# Changing a nanobody against the RCK domain of TrkA

The target was the N-terminal RCK domain of the Trk system potassium uptake protein TrkA from Halomonas elongata.

Target sequence: FRRVVIVGGGNIGERLAEHLEHSHQVKIVEHNLERCTQLSERLDRTVVLHGSATSKRLLEEENIEDCDIFCALTNDDEVNIMSSMLAKRMGAKKVLTLINNAAYVDLVQGGEIDIAI

Starting nanobody, numbered sequentially along the chain: EVQLVESGGGLVQPGGSLRLSCAASGFPFDLYWMSWVRQAPGKGLEWVATIDSDDDDKDYVDSVKGRFTISRDNAKKSLYLQMNSLRAEDTAVYYCARVLGLINLILYRGQGTLVTVSS

All structures and binding effects here were computed rather than measured, so they may be mistaken.

## Round 1: Y32K + D56S

With Y32K + D56S, predicted affinity rose, and this design became the parent. The model had found no reliable placement for the starting nanobody. Now Lys32 in CDR1 formed salt bridges with the target's Asp76 and Glu78, while Ser56 in CDR2 lay against the target's Arg57 and hydrogen-bonded to its backbone. A positive charge suits that acidic patch, but the changes came together, so neither could take sole credit.

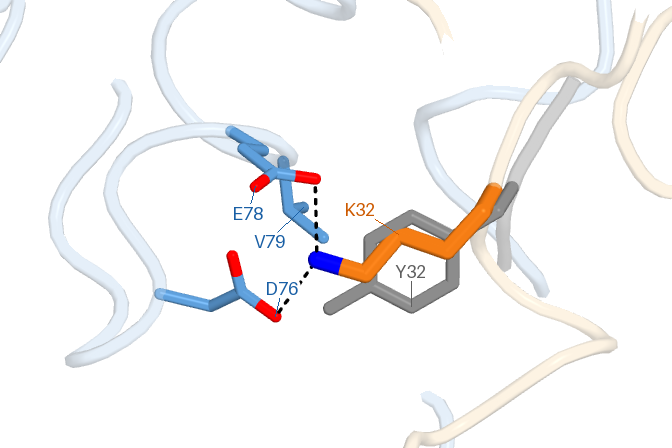
Y32K near Asp76, Glu78 and Val79, with the old side chain in gray, the new one in orange and target residues in blue. Throughout, dashed lines are the polar contacts of just the one model drawn; some don't hold up in repeat predictions, and the text doesn't count them.

## Round 2: P28T + K32Y + D57S

The predicted effect of P28T + K32Y + D57S was slightly negative, and the parent stayed. Tyr32 hydrogen-bonded to the target's Asp76 and rested against Glu78 and Val79, but lysine's salt bridges were gone. Ser57 gave up another salt bridge, to the target's Lys56, and Thr28 only grazed the surface. The lost charge pairs may explain the dip, although the nanobody evidently could dock in the model without Lys32.

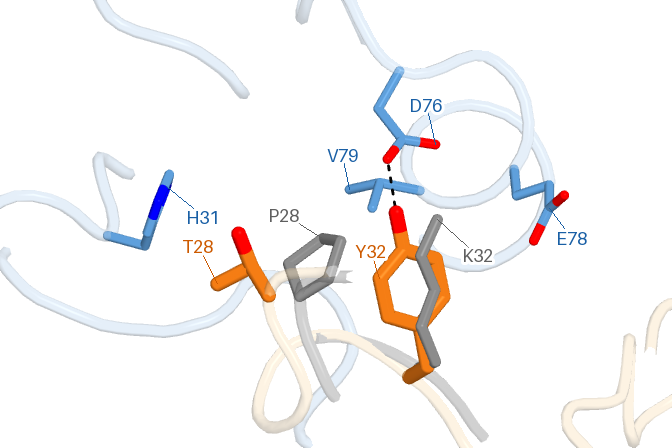
K32Y and P28T, shown with the target's His31, Asp76, Glu78 and Val79.

## Round 3: P28T + D57S + L105V

P28T + D57S + L105V made the nanobody more likely to bind, by the model, and all three were carried forward. Thr28 remained peripheral, Ser57 leaned on the target's Lys56 without the old salt bridge, and Val105 met the target's Leu107 as leucine had.

Nearby, the binder's Lys32 settled against the target's Glu78 as Leu100 left it, and the binder's own Leu107 reached the target's Tyr104. Since round 2 shared two of these changes, the difference probably came from keeping Lys32, introducing Val105, or both.

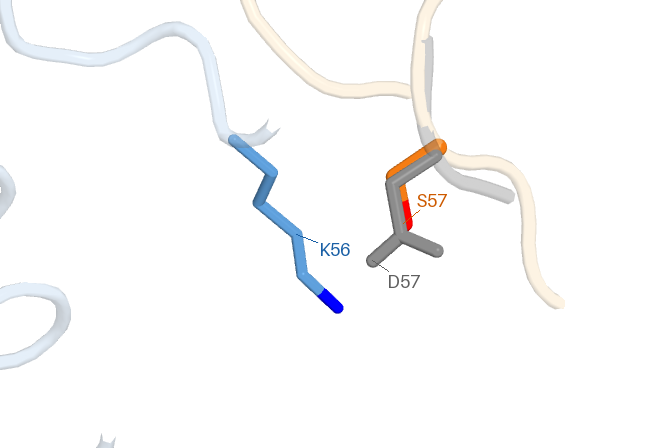
D57S beside the target's Lys56.

## Round 4: K32R + W33T + L100I

Predicted affinity fell sharply with K32R + W33T + L100I, which left no dependable binding position. In the parent, Trp33 hydrogen-bonded to the backbone of the target's Thr54 and covered Met82 and Leu86, a span too wide for threonine. Arg32 kept the charge and Ile100 the hydrophobicity, but both altered the shape, so any of the three could have contributed.

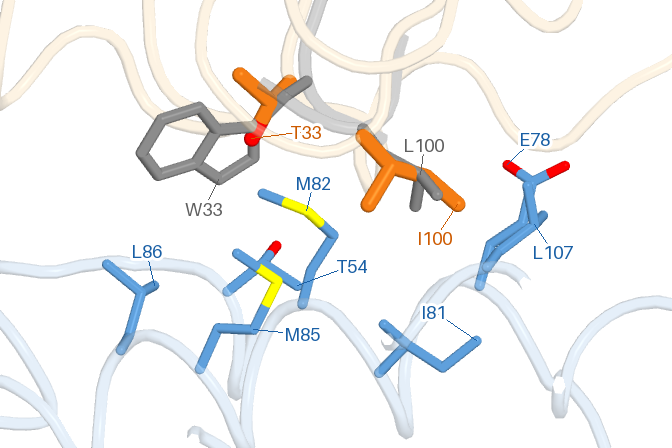
L100I and W33T, with target residues including Thr54, Ile81, Met82 and Leu86.

## Round 5: D30T + L100E

D30T + L100E had a strongly negative predicted effect, and the model could no longer place the nanobody with confidence. The binder's Asp30 had only brushed the target's Ser52, whereas Leu100 had sat against the target's Ile81 and Met82. Putting a carboxylate on that nonpolar patch, close to the target's acidic Glu78, seemed the likelier problem, though it was not tested alone.

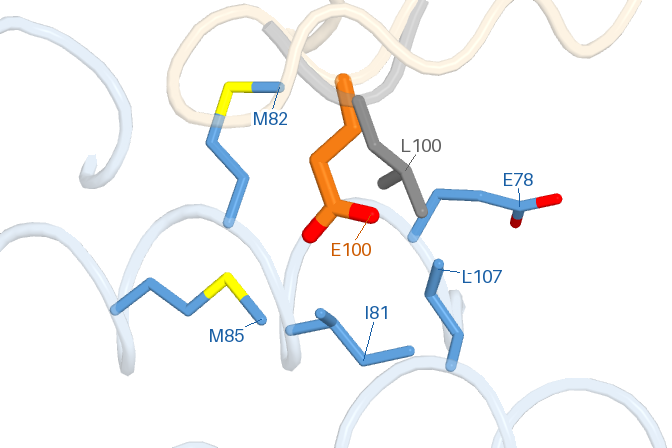
L100E among the target's Glu78, Ile81, Met82, Met85 and Leu107.

## Round 6: K32H + W33S + D54L

After K32H + W33S + D54L, predicted affinity was far lower, with no convincing complex. Histidine is mostly neutral and a poor substitute for lysine in a salt bridge, and serine lacks tryptophan's broad ring. Leucine could reproduce neither Asp54's hydrogen bond to the target's Ser55 nor its salt bridge to Arg57. The separate costs could not be told apart.

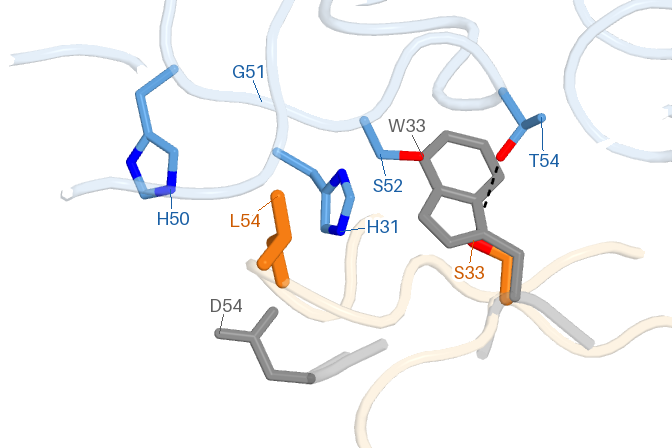
D54L and W33S, with the old binder laid onto the new pose near the target's His31, His50, Gly51, Ser52 and Thr54.

## Round 7: D54Q

On its own, D54Q raised predicted affinity slightly and gave the next parent. Gln54 lay against the target's Ser52 and Ser55, giving up aspartate's hydrogen bond to Ser55 and salt bridge to Arg57. The contacts did not clearly explain the gain, but the result suggested that this position needed no negative charge.

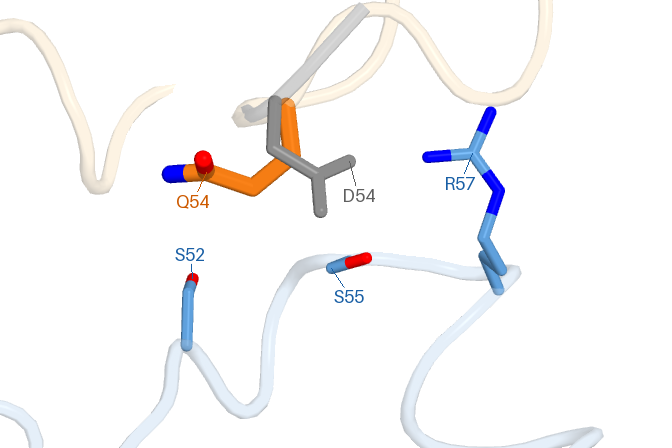
D54Q alongside the target's Ser52, Ser55 and Arg57.

## Round 8: S57K + V99A

By the model, S57K + V99A made binding much less likely, and the nanobody's position became uncertain. Ser57 had rested on the target's Lys56, so a lysine there may have been repelled. The binder's Val99 had no consistent contact with the target, but shrinking it could have unsettled CDR3 from within. Either explanation remained possible.

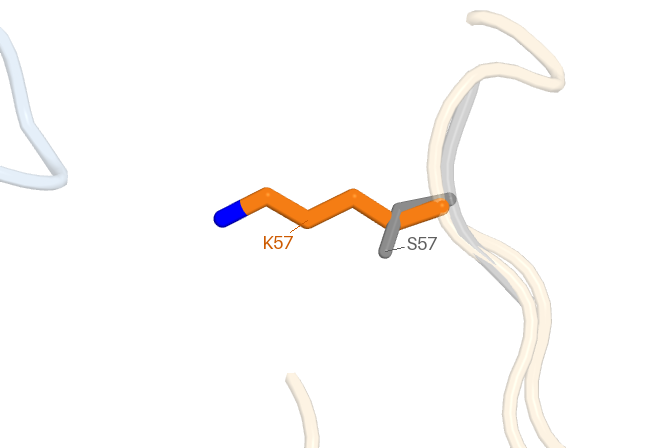
S57K, with the old binder laid onto the new pose and no target residue close enough to draw.

## Round 9: S53N + L102W + L107R

S53N + L102W + L107R sent predicted affinity steeply down, and no reliable docking emerged. In the parent, Ser53 hydrogen-bonded to the target's Ser52, Thr54 and Ser55. Leu102 nestled among the target's Met82, Met85, Leu86 and Arg89, and the binder's Leu107 touched the target's Glu78 and Tyr104. Every replacement was larger, so crowding was plausible at any of these sites.

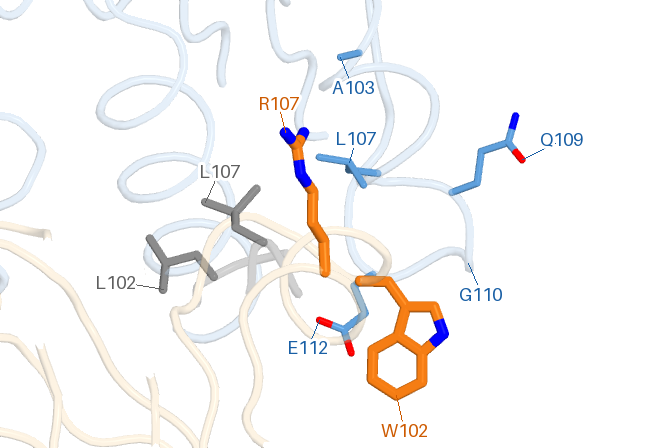
L102W and L107R, with the old binder laid onto the new pose near the target's Ala103, Leu107, Gln109, Gly110 and Glu112.

## Round 10: G101Y + L102E

Predicted affinity was lower with G101Y + L102E. Despite its ring, Tyr101 made only glancing contact with the target's Met82, much as glycine had. Glu102 gained a salt bridge to the target's Arg89 and still touched Met82 and Met85, but lost the contact with Leu86 and the backbone hydrogen bond to Arg89. The charge pair may not have repaid the cost of placing an acid on a largely hydrophobic surface.

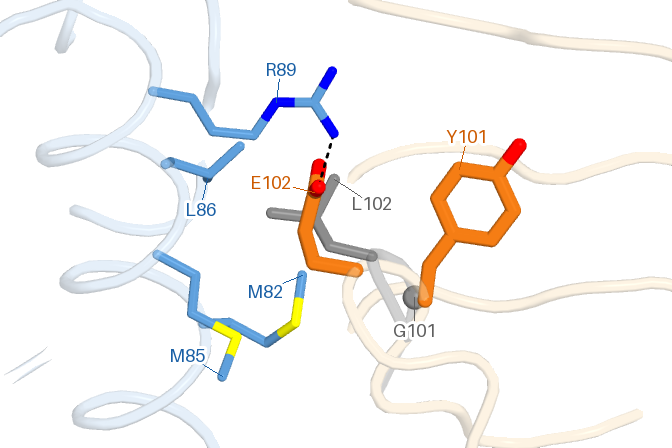
L102E and G101Y against the target's Met82, Met85, Leu86 and Arg89.

## Round 11: Q54D + S56D + L102P

For Q54D + S56D + L102P, the predicted effect was large and negative. Both aspartates formed salt bridges with the target's Arg57, though Ser56's hydrogen bond to its backbone disappeared. Pro102 lost touch with the target's Met82 and no longer made the backbone hydrogen bond to Arg89.

Q54D merely reversed a slight gain, which pointed toward the other changes. Proline's rigid ring may have distorted CDR3, but a cost from Asp56 could not be excluded.

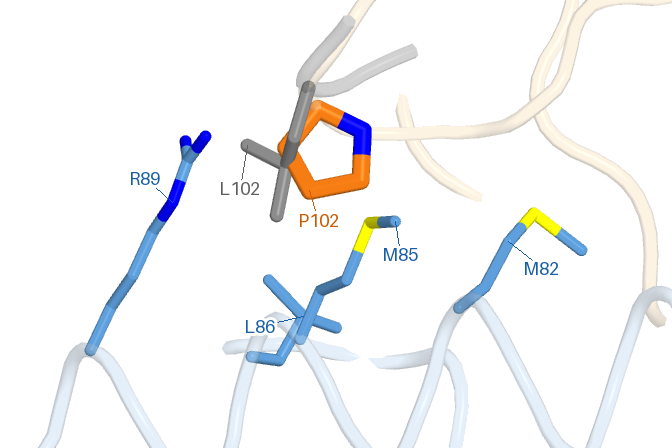
L102P with the target's Met82, Met85, Leu86 and Arg89.

## Round 12: S53H

The single change S53H left the nanobody far less likely to bind, by the model, and without a trustworthy placement. Ser53 had hydrogen-bonded to the target's Ser52 and Thr54, and to the backbone of Thr54 and Ser55. A small hydroxyl can tuck closely into such a loop, where a histidine ring probably could not fit.

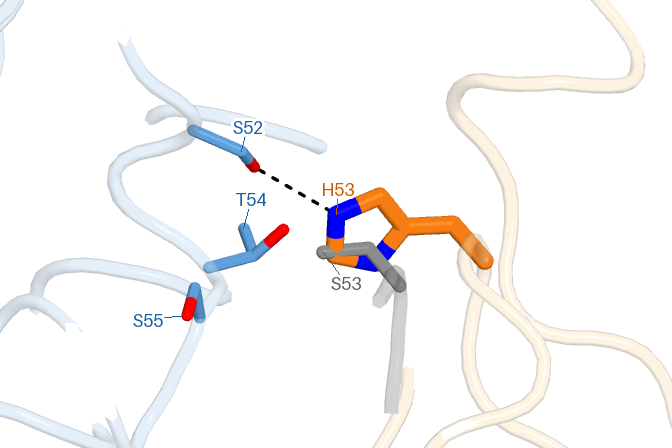
S53H at the target's Ser52, Thr54 and Ser55.

## Round 13: W33I

W33I brought a large fall in predicted affinity, and the model lost confidence in the complex. Isoleucine is hydrophobic, but it has neither tryptophan's ring NH to offer the backbone of the target's Thr54 nor its flat surface to cover Met82 and Leu86. Losing Trp33 was thus damaging by itself, consistent with rounds 4 and 6.

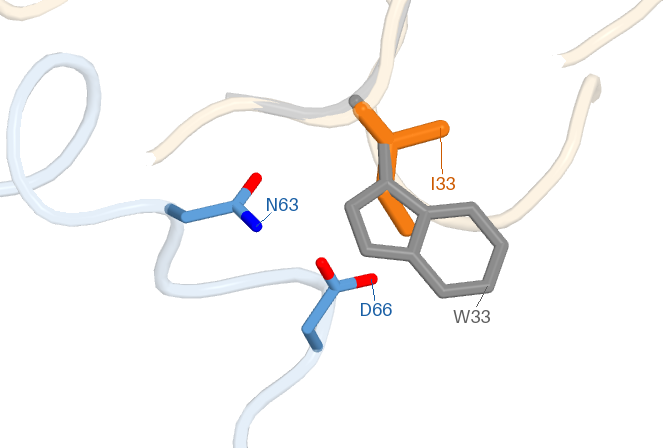
W33I, with the old binder laid onto the new pose near the target's Asn63 and Asp66.

## Round 14: L100M + L102D

With L100M + L102D, predicted affinity was much lower. Met100 reached the target's Glu78, Ile81, Met82 and Tyr104, where the parent's leucine now rested only on Met82. Asp102, however, merely skimmed the target's Met85 and Arg89, giving up leucine's snug fit and backbone hydrogen bond. A short, charged side chain at 102 probably cost more than any benefit from the broader contact at 100.

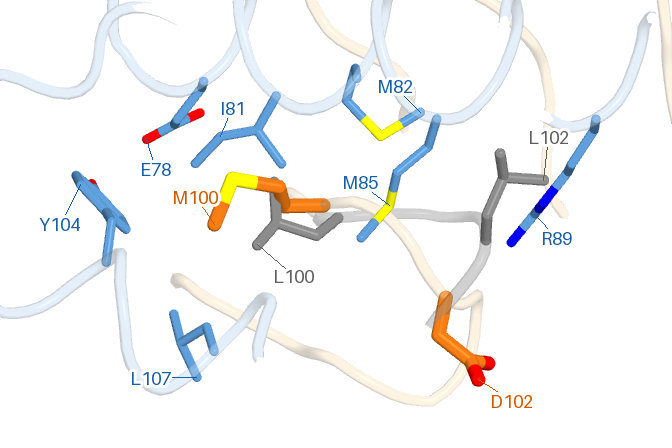
L100M and L102D, with target residues including Ile81, Met82, Met85, Arg89 and Tyr104.

## Round 15: S53T

The predicted effect of S53T was strongly negative, with no well-defined binding position. Threonine retains the hydroxyl that serine offered the target's loop around Thr54, but adds a methyl branch. That such a small addition mattered, as histidine's ring had, suggested very little spare room at this site.

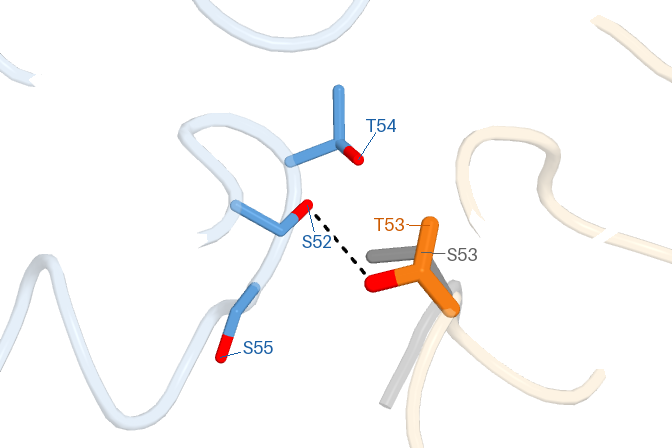
S53T next to the target's Ser52, Thr54 and Ser55.

## Round 16: S56W

S56W left predicted affinity essentially unchanged, and the parent was kept. Trp56 lay against the target's Lys56 and Arg57 but dropped serine's hydrogen bond to the Arg57 backbone. The added surface may have balanced the lost bond, and the position appeared open enough to accept bulk.

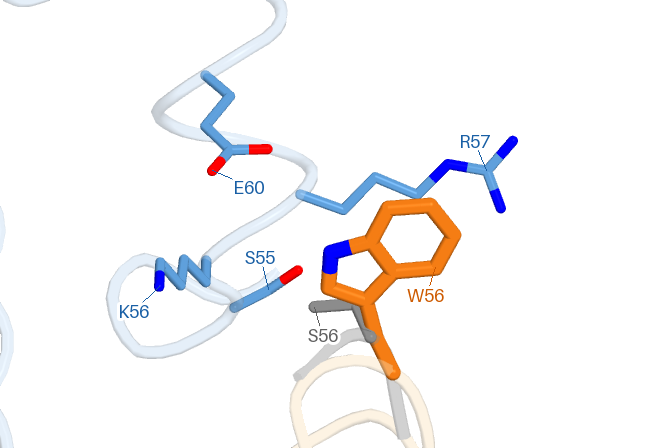
S56W near the target's Ser55, Lys56, Arg57 and Glu60.

## The resulting design: P28T + Y32K + D54Q + D56S + D57S + L105V

The best design came from round 7 and included the changes kept in rounds 1 and 3. Its predicted affinity was far higher than that of the start, though confidence in the modelled interface was only moderate.

Final sequence: EVQLVESGGGLVQPGGSLRLSCAASGFTFDLKWMSWVRQAPGKGLEWVATIDSQDSSKDYVDSVKGRFTISRDNAKKSLYLQMNSLRAEDTAVYYCARVLGLINVILYRGQGTLVTVSS

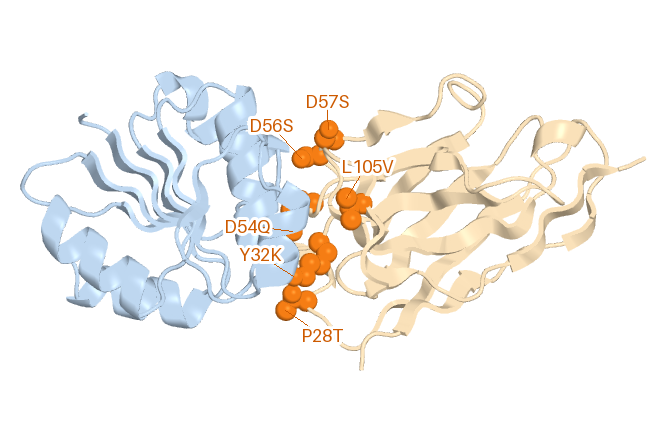
The whole final complex, with the target in pale blue, the binder in pale orange and side chains that differ from the start as orange spheres.

## What this target wants from a binder

The predictions favored a binder that gripped both the target's polar loop around Thr54 and its hydrophobic helix face at Met82, Met85 and Leu86. The clearest evidence was for the binder's Ser53, a small, unbranched hydrogen-bonding residue against the loop, and Trp33, which spanned loop and helix. Leucines at binder positions 100 and 102 suited the helix, and Lys32 complemented the target's acidic Asp76 and Glu78, though these preferences were inferred from combined changes.

At binder positions 54, 56 and 57, the predictions favored neutral side chains, with glutamine slightly ahead of aspartate at 54 and room for either serine or tryptophan at 56. They argued against enlarging Ser53 or replacing Trp33, and more tentatively against acids at 100 or 102, proline at 102 and lysine at 57. Designs that gained salt bridges while giving up Leu102 still had lower predicted affinity.